The binder, a nanobody, covered a patch of strands and adjoining loops on a MoaD/ThiS family protein from Flavobacteriales, running from a largely hydrophobic face out along the C-terminal tail.

Target sequence: MPTKVLSFGMLSEITGSEFSVSAEDTKALESELFDRFPKLSEIKFAIAVNKKIVHEKTPLSQTDEIALMPPYSGG

Starting nanobody: QVQLQESGGGLVQAGGSLRVSCAASGRTFGIELTAWFRQAPGKEREFLAAMLKVGYTLYGDSVRGRFTISRDYAKNSVDLQLDGLRPEDTAVYYCAATRKFDYWDDAGKYEYWGQGTQVTVSS

Here is the predicted structure of the unmutated complex.
């Protein structure tokens, strides 16, 4: 079942501001994103699930709201 | 133009807490990011936390879990709650804002800055 993703900042120019994924968790999500949008692998960004930034593998359902946060520099 | 004014700084003992507030005035309509930075003597400005206009929050690694950014709708301010303060948190704390999203941890990307508020943590 597809899950909605919102993209912010320059990420929206790569993915569109809203799209769907079929990943079952955030690790699968990263793989799906990099397969569909290879340019994302060159950009540092965080993932939020239901407005909370996640750092660990997190299960996803079709009712979750996923956001790709604006890029950061890391420095 | 946008004017930013910080308040809430002061002297506190190690382990204590402070809340600093950033009030914005002027042409604030287009502001997408509001952030807190700090600068200790002899150091570069350090990113602490940011808030998107739509409410998402972002944190620097060094303060994750200790500092909390929030919006006070009654005062129309963006606040940073500083908990578990240590002497090494002594710095001038700056509010910054920008109409842009990208590179939110980079001080060079922020268009507007406050004058700063001093936070001093004694041992």
């Amino acid at each position: 079942m597809p899950t909605k993703v919102l993209s912010f900042g320059m990420l929206s120019e790569i993915t569109g501001s809203e799209f769907s994924v079929s990943a079952e968790d955030t690790k699968a999500l990263e793989s799906e994103l990099f397969d569909r949008f290879p340019k994302l692998s060159e950009i540092k960004f965080a993932i939020a699930v239901n407005k909370k930034i996640v750092h660990e593998k997190t299960p996803l359902s079709q009712t979750d709201e996923i956001a790709l946060m604006p890029p950061y520099s890391g420095g | 133009q946008v004017q930013l004014q910080e308040s809430g700084g002061g002297l506190v003992q190690a382990g204590g807490s402070l809340r600093v507030s950033c009030a914005a005035s002027g042409r604030t309509f287009g502001i997408e990011l509001t952030a807190w930075f700090r600068q200790a003597p002899g150091k570069e400005r350090e990113f602490l936390a940011a808030m998107l206009k739509v409410g998402y929050t972002l944190y620097g690694d060094s303060v994750r879990g200790r500092f909390t950014i929030s919006r006070d709708y009654a005062k129309n301010s963006v606040d940073l709650q500083l908990d578990g303060l240590r002497p090494e948190d002594t710095a001038v704390y700056y509010c910054a804002a920008t109409r842009k999203f990208d590179y939110w941890d980079d001080a060079g990307k922020y268009e507007y800055w406050g004058q700063g508020t001093q936070v001093t943590v004694s041992s």

Residues are numbered sequentially along each chain, not by an antibody scheme. At the start, the binder's CDR2 loop lay against target Phe8 and Met69, while CDR3 met Phe8 to Met10 and followed the tail from Pro70 to Gly74. Every structure and outcome here reflects a computed prediction of the interface, not a laboratory measurement. Each mutant was made from, and compared with, the best design so far, called the baseline.

## Mutant 1

D102E lengthened the CDR3 aspartate that touched target Gly9, Met10 and Pro71 and hydrogen-bonded to the Met10 backbone. Carrying it, the binder was predicted to attach far less firmly. No reliable pose emerged. The charge was unchanged, so the extra methylene probably misplaced the carboxylate.

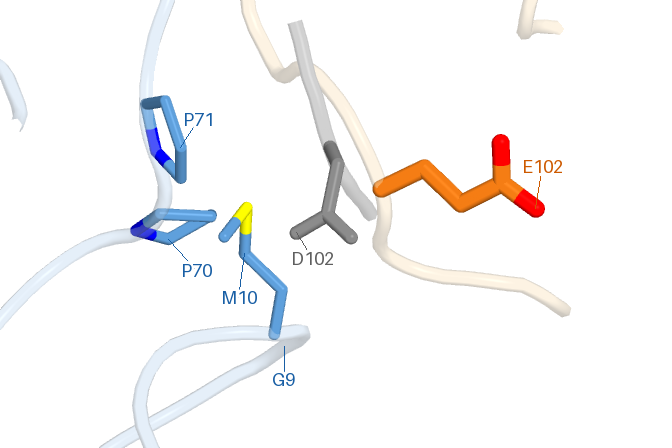
D102E near target Gly9, Met10 and Pro71, with the old side chain gray, the new one orange and target residues blue. The close-ups each come from a single predicted structure, whose polar contacts are dashed; only those that persist from model to model count as bonds in the text.

## Mutant 2

L52K replaced a CDR2 leucine resting on target Phe8, Met69 and Pro70. This mutant's computed binding was far weaker than the baseline's. Its placement was uncertain, plausibly because lysine brought a charge into a nonpolar patch.

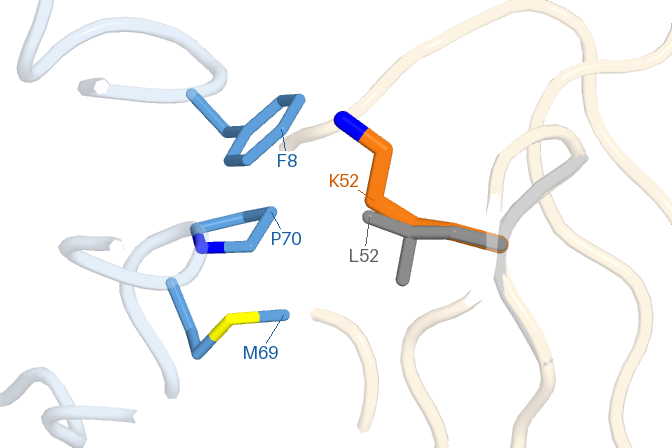
L52K overlaid on the earlier pose, beside target Phe8, Met69 and Pro70.

## Mutant 3

Y56W, F101M and Y103F came together. In CDR2, Tyr56 touched target Phe8, Ala48, Lys51, Ala67 and Met69 and hydrogen-bonded to Glu65. In CDR3, Phe101 met target Phe8, Gly9 and Pro70, while Tyr103 lay along Pro71 to Ser73, bonding backbone to backbone with Pro71. Introducing these changes raised predicted affinity greatly, and the mutant became the baseline.

Trp56 gave up the hydrogen bond but added packing against target Glu65 and Ile66. Met101 and Phe103 kept their predecessors' contacts, and binder Trp104 lost its hydrogen bond to target Pro71. The larger indole may have covered the strands better, but no change could be credited alone.

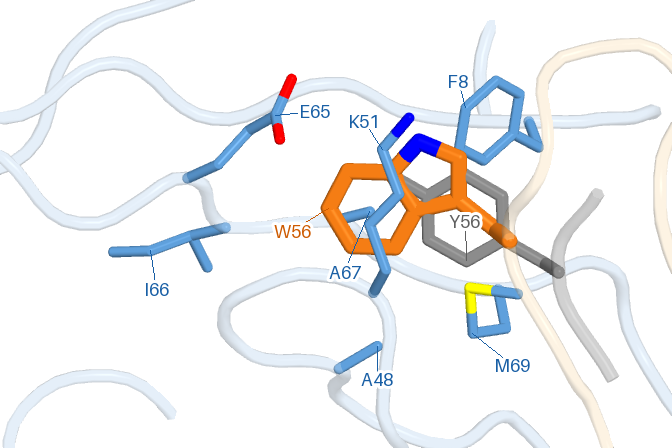
Y56W among target Phe8, Lys51, Glu65, Ile66 and Met69.

## Mutant 4

L52P, D105N and D106E spanned both loops. Leu52 now rested on target Phe8; Asp105 touched target Tyr72 and hydrogen-bonded to Ser73 and Gly74; Asp106 grazed Ser73. The combination severely impaired modelled binding. No dependable complex resulted, perhaps because proline distorted CDR2 or asparagine loosened the hold on the tail.

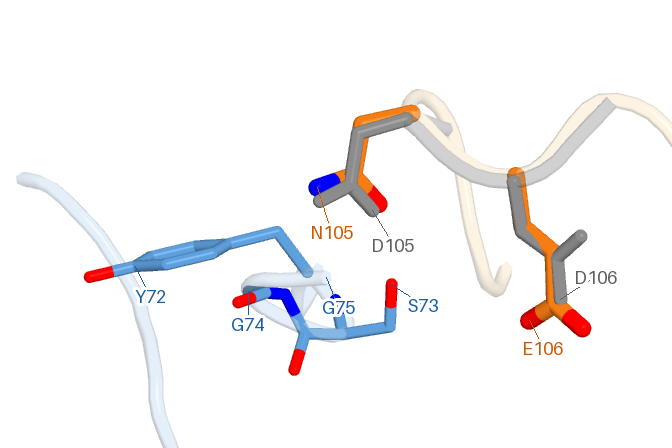
D105N and D106E overlaid on the earlier pose, along target Tyr72 to Gly75.

## Mutant 5

W104G, D105E and D106E altered the same tail-facing aspartates and the tryptophan that lay against target Pro70 and Tyr72, hydrogen-bonded to the Pro70 backbone. With these changes, the binder was expected to hold far less firmly. It could not be placed reliably, and losing the indole was one plausible cause.

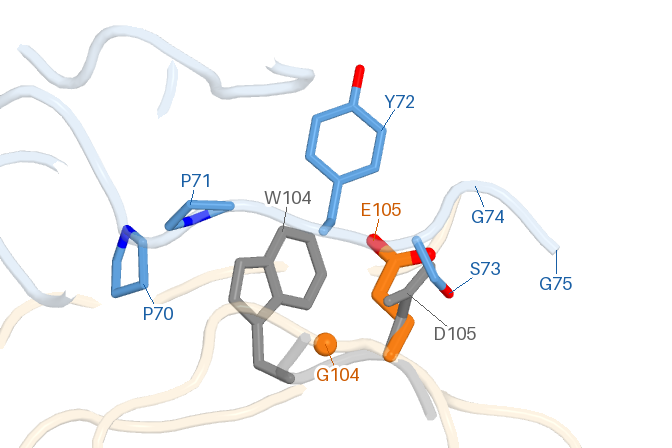
W104G and D105E overlaid on the earlier pose, along target Pro70 to Gly75.

## Mutant 6

D102E recurred on the newer baseline, where Asp102 still hydrogen-bonded to the target's Met10 backbone. Predicted binding was again far weaker. The pose was unresolved, suggesting that side-chain length mattered in both backgrounds.

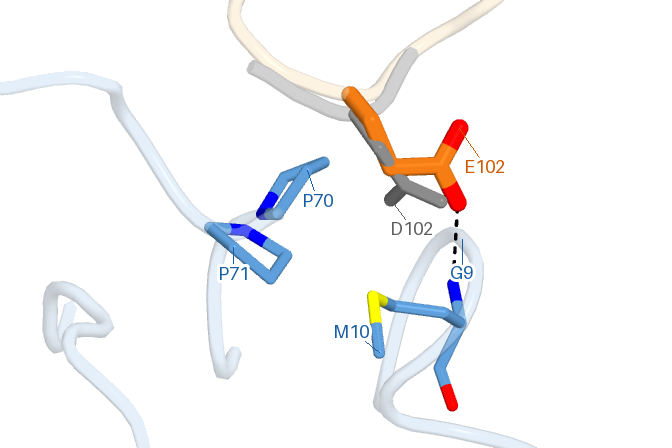
D102E beside target Gly9, Met10, Pro70 and Pro71.

## Mutant 7

L58I changed a CDR2 leucine lying against target Ile53 and Met69. Introducing it raised computed affinity, and it was carried forward. Ile58 touched the same residues, so the contacts did not explain the gain; branching nearer the backbone may have suited this hydrophobic spot.

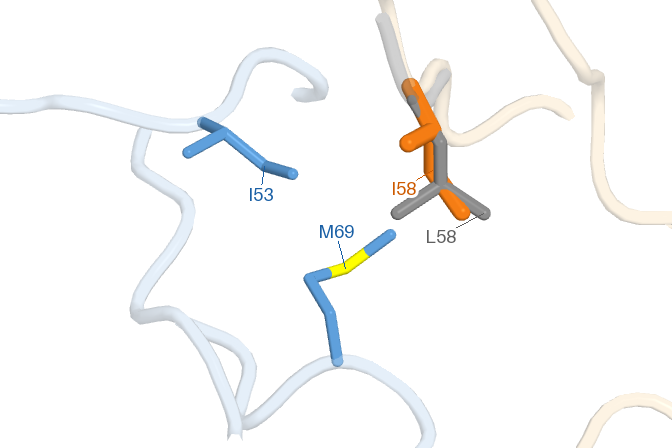
L58I beside target Ile53 and Met69.

## Mutant 8

W56F, D102S and F103L shrank the side chains on the target's strands, Met10 and tail, respectively. Together they badly impaired predicted binding. No convincing pose remained, possibly because the smaller residues fell short of their partners.

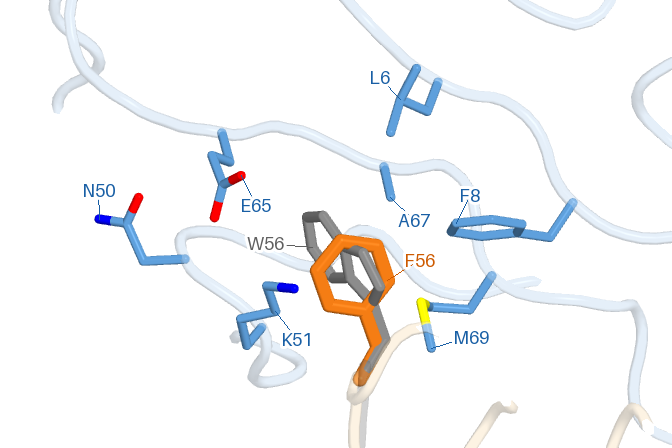
W56F overlaid on the earlier pose, near target Phe8, Lys51 and Met69.

## Mutant 9

D102E, F103I and D105Y changed CDR3 residues hydrogen-bonded to target Met10, Pro71 and the Ser73–Gly74 pair, respectively. Carrying them, the binder was predicted to attach far more loosely. Its position was uncertain. D102E had been damaging alone and may have sufficed here.

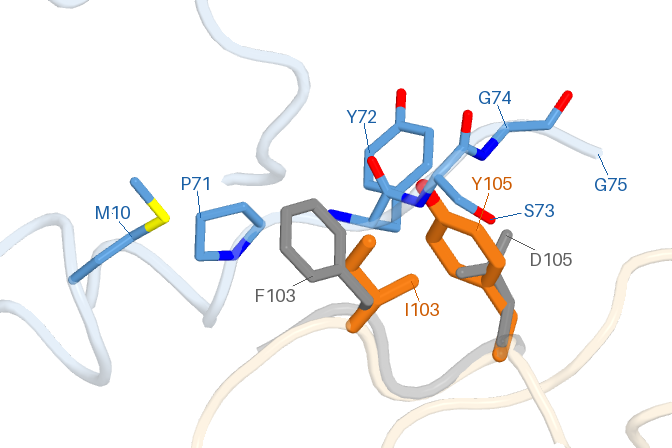
F103I and D105Y overlaid on the earlier pose, near target Met10 and Pro71 to Gly75.

## Mutant 10

W104F, D105N and D106L replaced the stretch facing target Pro70 and Tyr72 to Gly74. This mutant's modelled binding fell far below the baseline's. No trustworthy pose was found. Phenylalanine lacks the indole's hydrogen-bond donor and both acidic charges were gone, so either loss could have contributed.

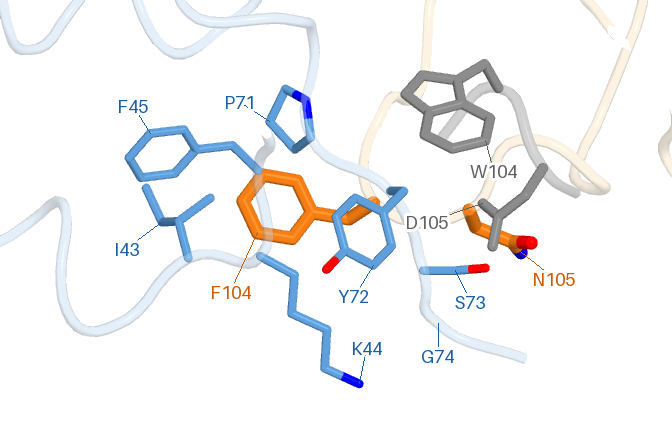
W104F and D105N overlaid on the earlier pose, near target Phe45 and Pro71 to Gly74.

## Mutant 11

D102N neutralized the aspartate beside target Gly9, Met10 and Pro71. Introducing it lowered predicted affinity sharply. The complex was left undefined. Since glutamate had kept the charge and asparagine the size, the site apparently needed both, perhaps to accept a hydrogen bond from the Met10 backbone.

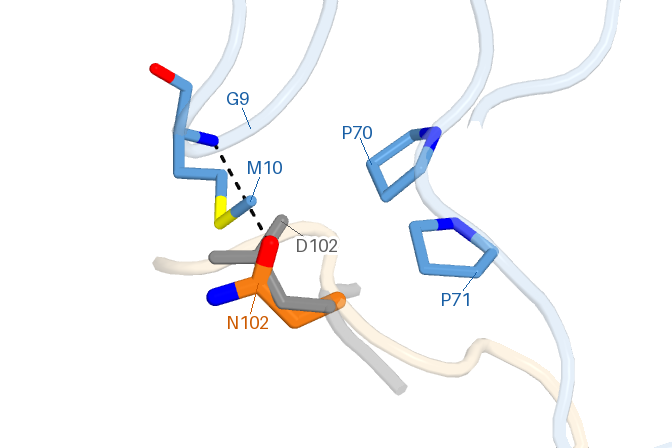
D102N beside target Gly9, Met10, Pro70 and Pro71.

## Mutant 12

W56S, M101F and D105Q changed the tryptophan on the target's strands, the methionine on its Phe8, Gly9 and Pro70, and the aspartate on its tail. The set greatly impaired computed binding. No reliable pose formed. Serine probably left the strands uncovered, though its share could not be separated.

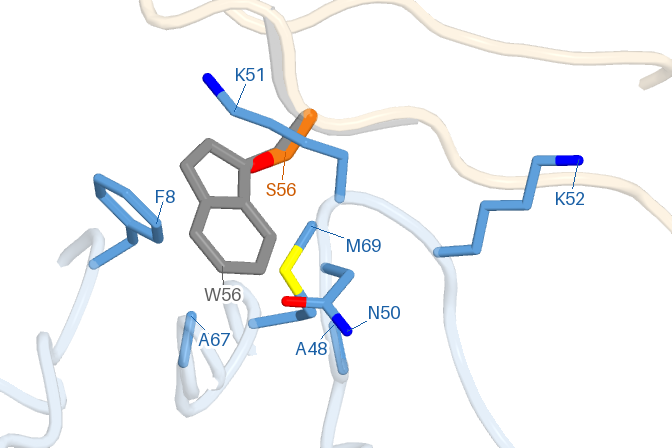
W56S overlaid on the earlier pose, near target Phe8, Ala48, Ala67 and Met69.

## Mutant 13

L52P alone replaced the leucine touching target Phe8, Met69 and Pro70. With it, the binder was expected to attach far less firmly. Its placement was unresolved. Like lysine, proline probably could not reproduce leucine's nonpolar fit, and it may also have strained the backbone.

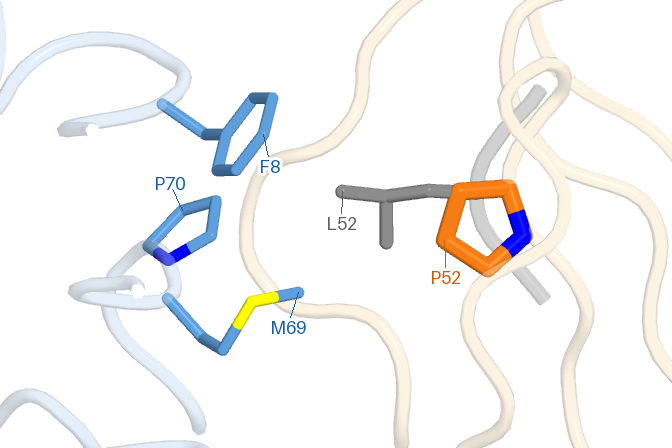
L52P beside target Phe8, Met69 and Pro70.

## Mutant 14

M101F restored the starting residue where methionine met target Phe8, Gly9 and Pro70. Predicted binding was far weaker than the baseline's. No dependable pose emerged, although phenylalanine had made those same contacts at the start, so contacts did not explain the result. Methionine's flexibility may have mattered once the surrounding interface had changed.

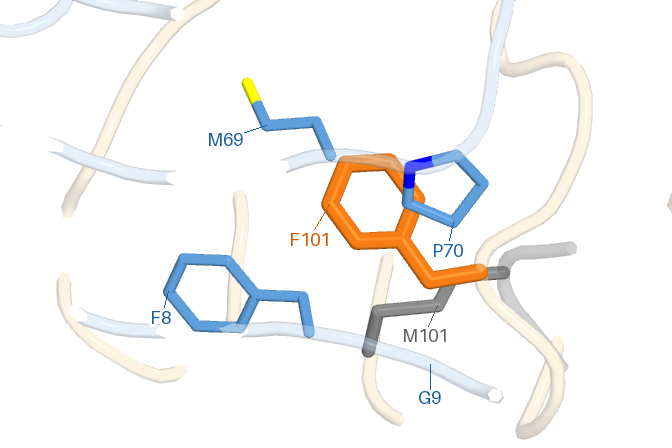
M101F beside target Phe8, Gly9, Met69 and Pro70.

## Mutant 15

V54A, T57N and F103L involved both loops. Val54 touched target Phe8, both Val54 and Thr57 hydrogen-bonded to target Lys51, and Phe103 lined the tail. Introducing these changes lowered modelled affinity steeply. The binder found no clear position, possibly through reduced packing at 54 and 103 or disturbed bonding at 57.

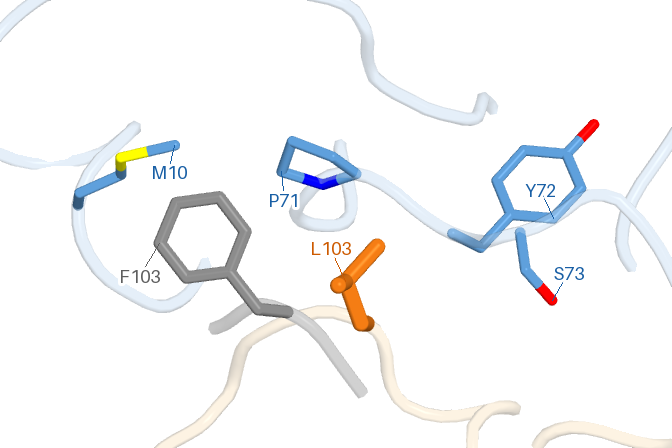
F103L beside target Met10 and Pro71 to Ser73.

## Mutant 16

T57N, F103W and W104Y replaced the threonine bonded to the target's Lys51 backbone and the aromatic pair along its Pro70 to Ser73. Together they strongly impaired predicted binding.

Asn57 only brushed target Lys51, Ile53 and Met69, without hydrogen bonds. Trp103 kept the backbone bond to target Pro71 and leaned on Met10 and Tyr72. Tyr104 touched target Pro70 to Tyr72 but lacked the bond to Pro70, and binder Trp56 lost contact with target Ile66. The missing hydrogen bonds in both loops were a likely cause.

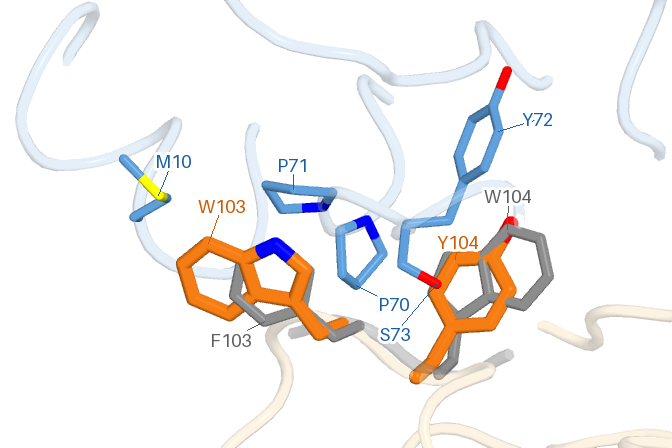
F103W and W104Y beside target Met10 and Pro70 to Ser73.

## Mutant 17

D105N alone changed the aspartate that touched target Tyr72 and Ser73 and hydrogen-bonded to the Ser73 side chain and the Ser73 and Gly74 backbone. Carrying it, the binder was predicted to attach less firmly, though the loss was not drastic. Asn105 kept the packing but bonded only to the Ser73 backbone. A carboxylate, with both oxygens able to accept hydrogen bonds, probably suited the tail better.

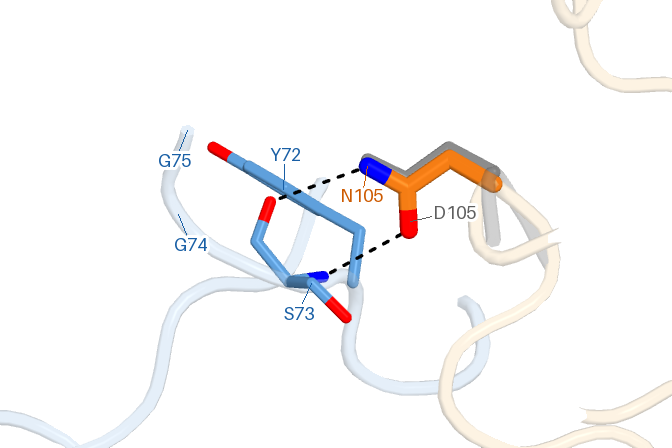
D105N along target Tyr72 to Gly75.

## Mutant 18

G55L, W56V and W104P replaced a CDR2 glycine that skimmed target Lys51 and the tryptophans on the target's strands and tail. This mutant's computed binding was far weaker. No credible pose remained, plausibly because both large rings were gone.

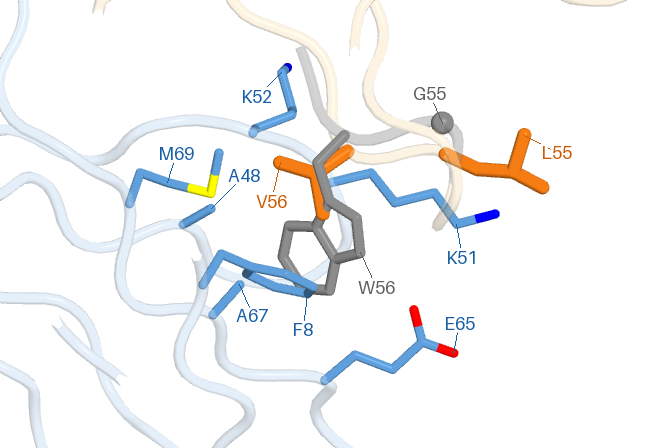
G55L and W56V near target Phe8, Lys51, Glu65 and Met69.

## Mutant 19

L52I, F103V and D105Q changed the leucine on target Phe8, Met69 and Pro70 and the residues following Pro71 to Gly74. Introducing them lowered expected affinity greatly. The pose was uncertain; altered branching, a lost ring and a longer, neutral side chain could each have contributed.

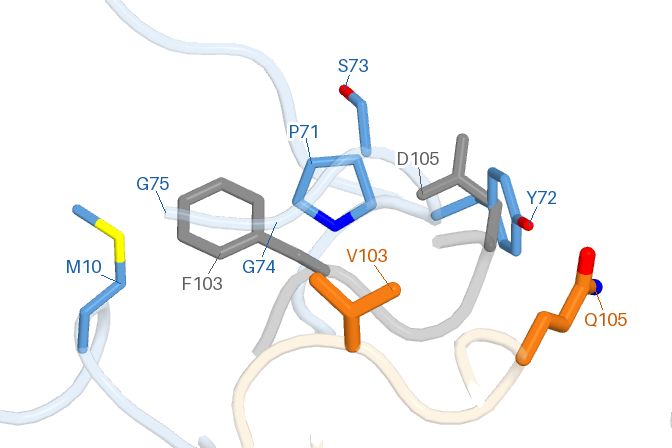
F103V and D105Q near target Met10 and Pro71 to Gly75.

## The resulting design

The best design was mutant 7, carrying Y56W, L58I, F101M and Y103F. It was predicted to bind far better than the start, with a confidently modelled interface.

Final sequence: QVQLQESGGGLVQAGGSLRVSCAASGRTFGIELTAWFRQAPGKEREFLAAMLKVGWTIYGDSVRGRFTISRDYAKNSVDLQLDGLRPEDTAVYYCAATRKMDFWDDAGKYEYWGQGTQVTVSS

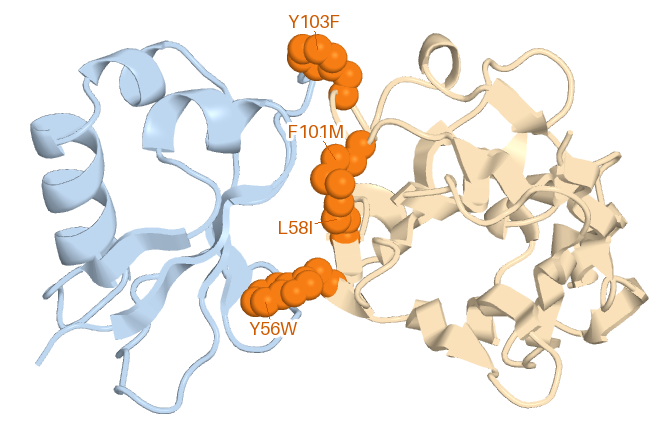
The whole final complex, with the target pale blue, the binder pale orange and the changed side chains as orange spheres.

On the target's strands, the predictions favored hydrophobic CDR2 side chains: Leu52 against target Phe8 and Met69, Trp56 spread across the face, and Ile58 against target Ile53 and Met69. Binder Val54 and Thr57 added hydrogen bonds to target Lys51. In CDR3, they favored flexible Met101, aromatic Phe103 and Trp104 along the tail, and short carboxylates, with Asp102 bonded to target Met10 and Asp105 to target Ser73 and Gly74.

Single changes argued against lysine or proline at binder position 52, phenylalanine at 101 in the final background, glutamate or asparagine at 102, and, less strongly, asparagine at 105. Smaller residues at 56, 103 and 104 also fared poorly, but those positions, like 54 and 57, were changed only in combination, so their predicted preferences remained less certain.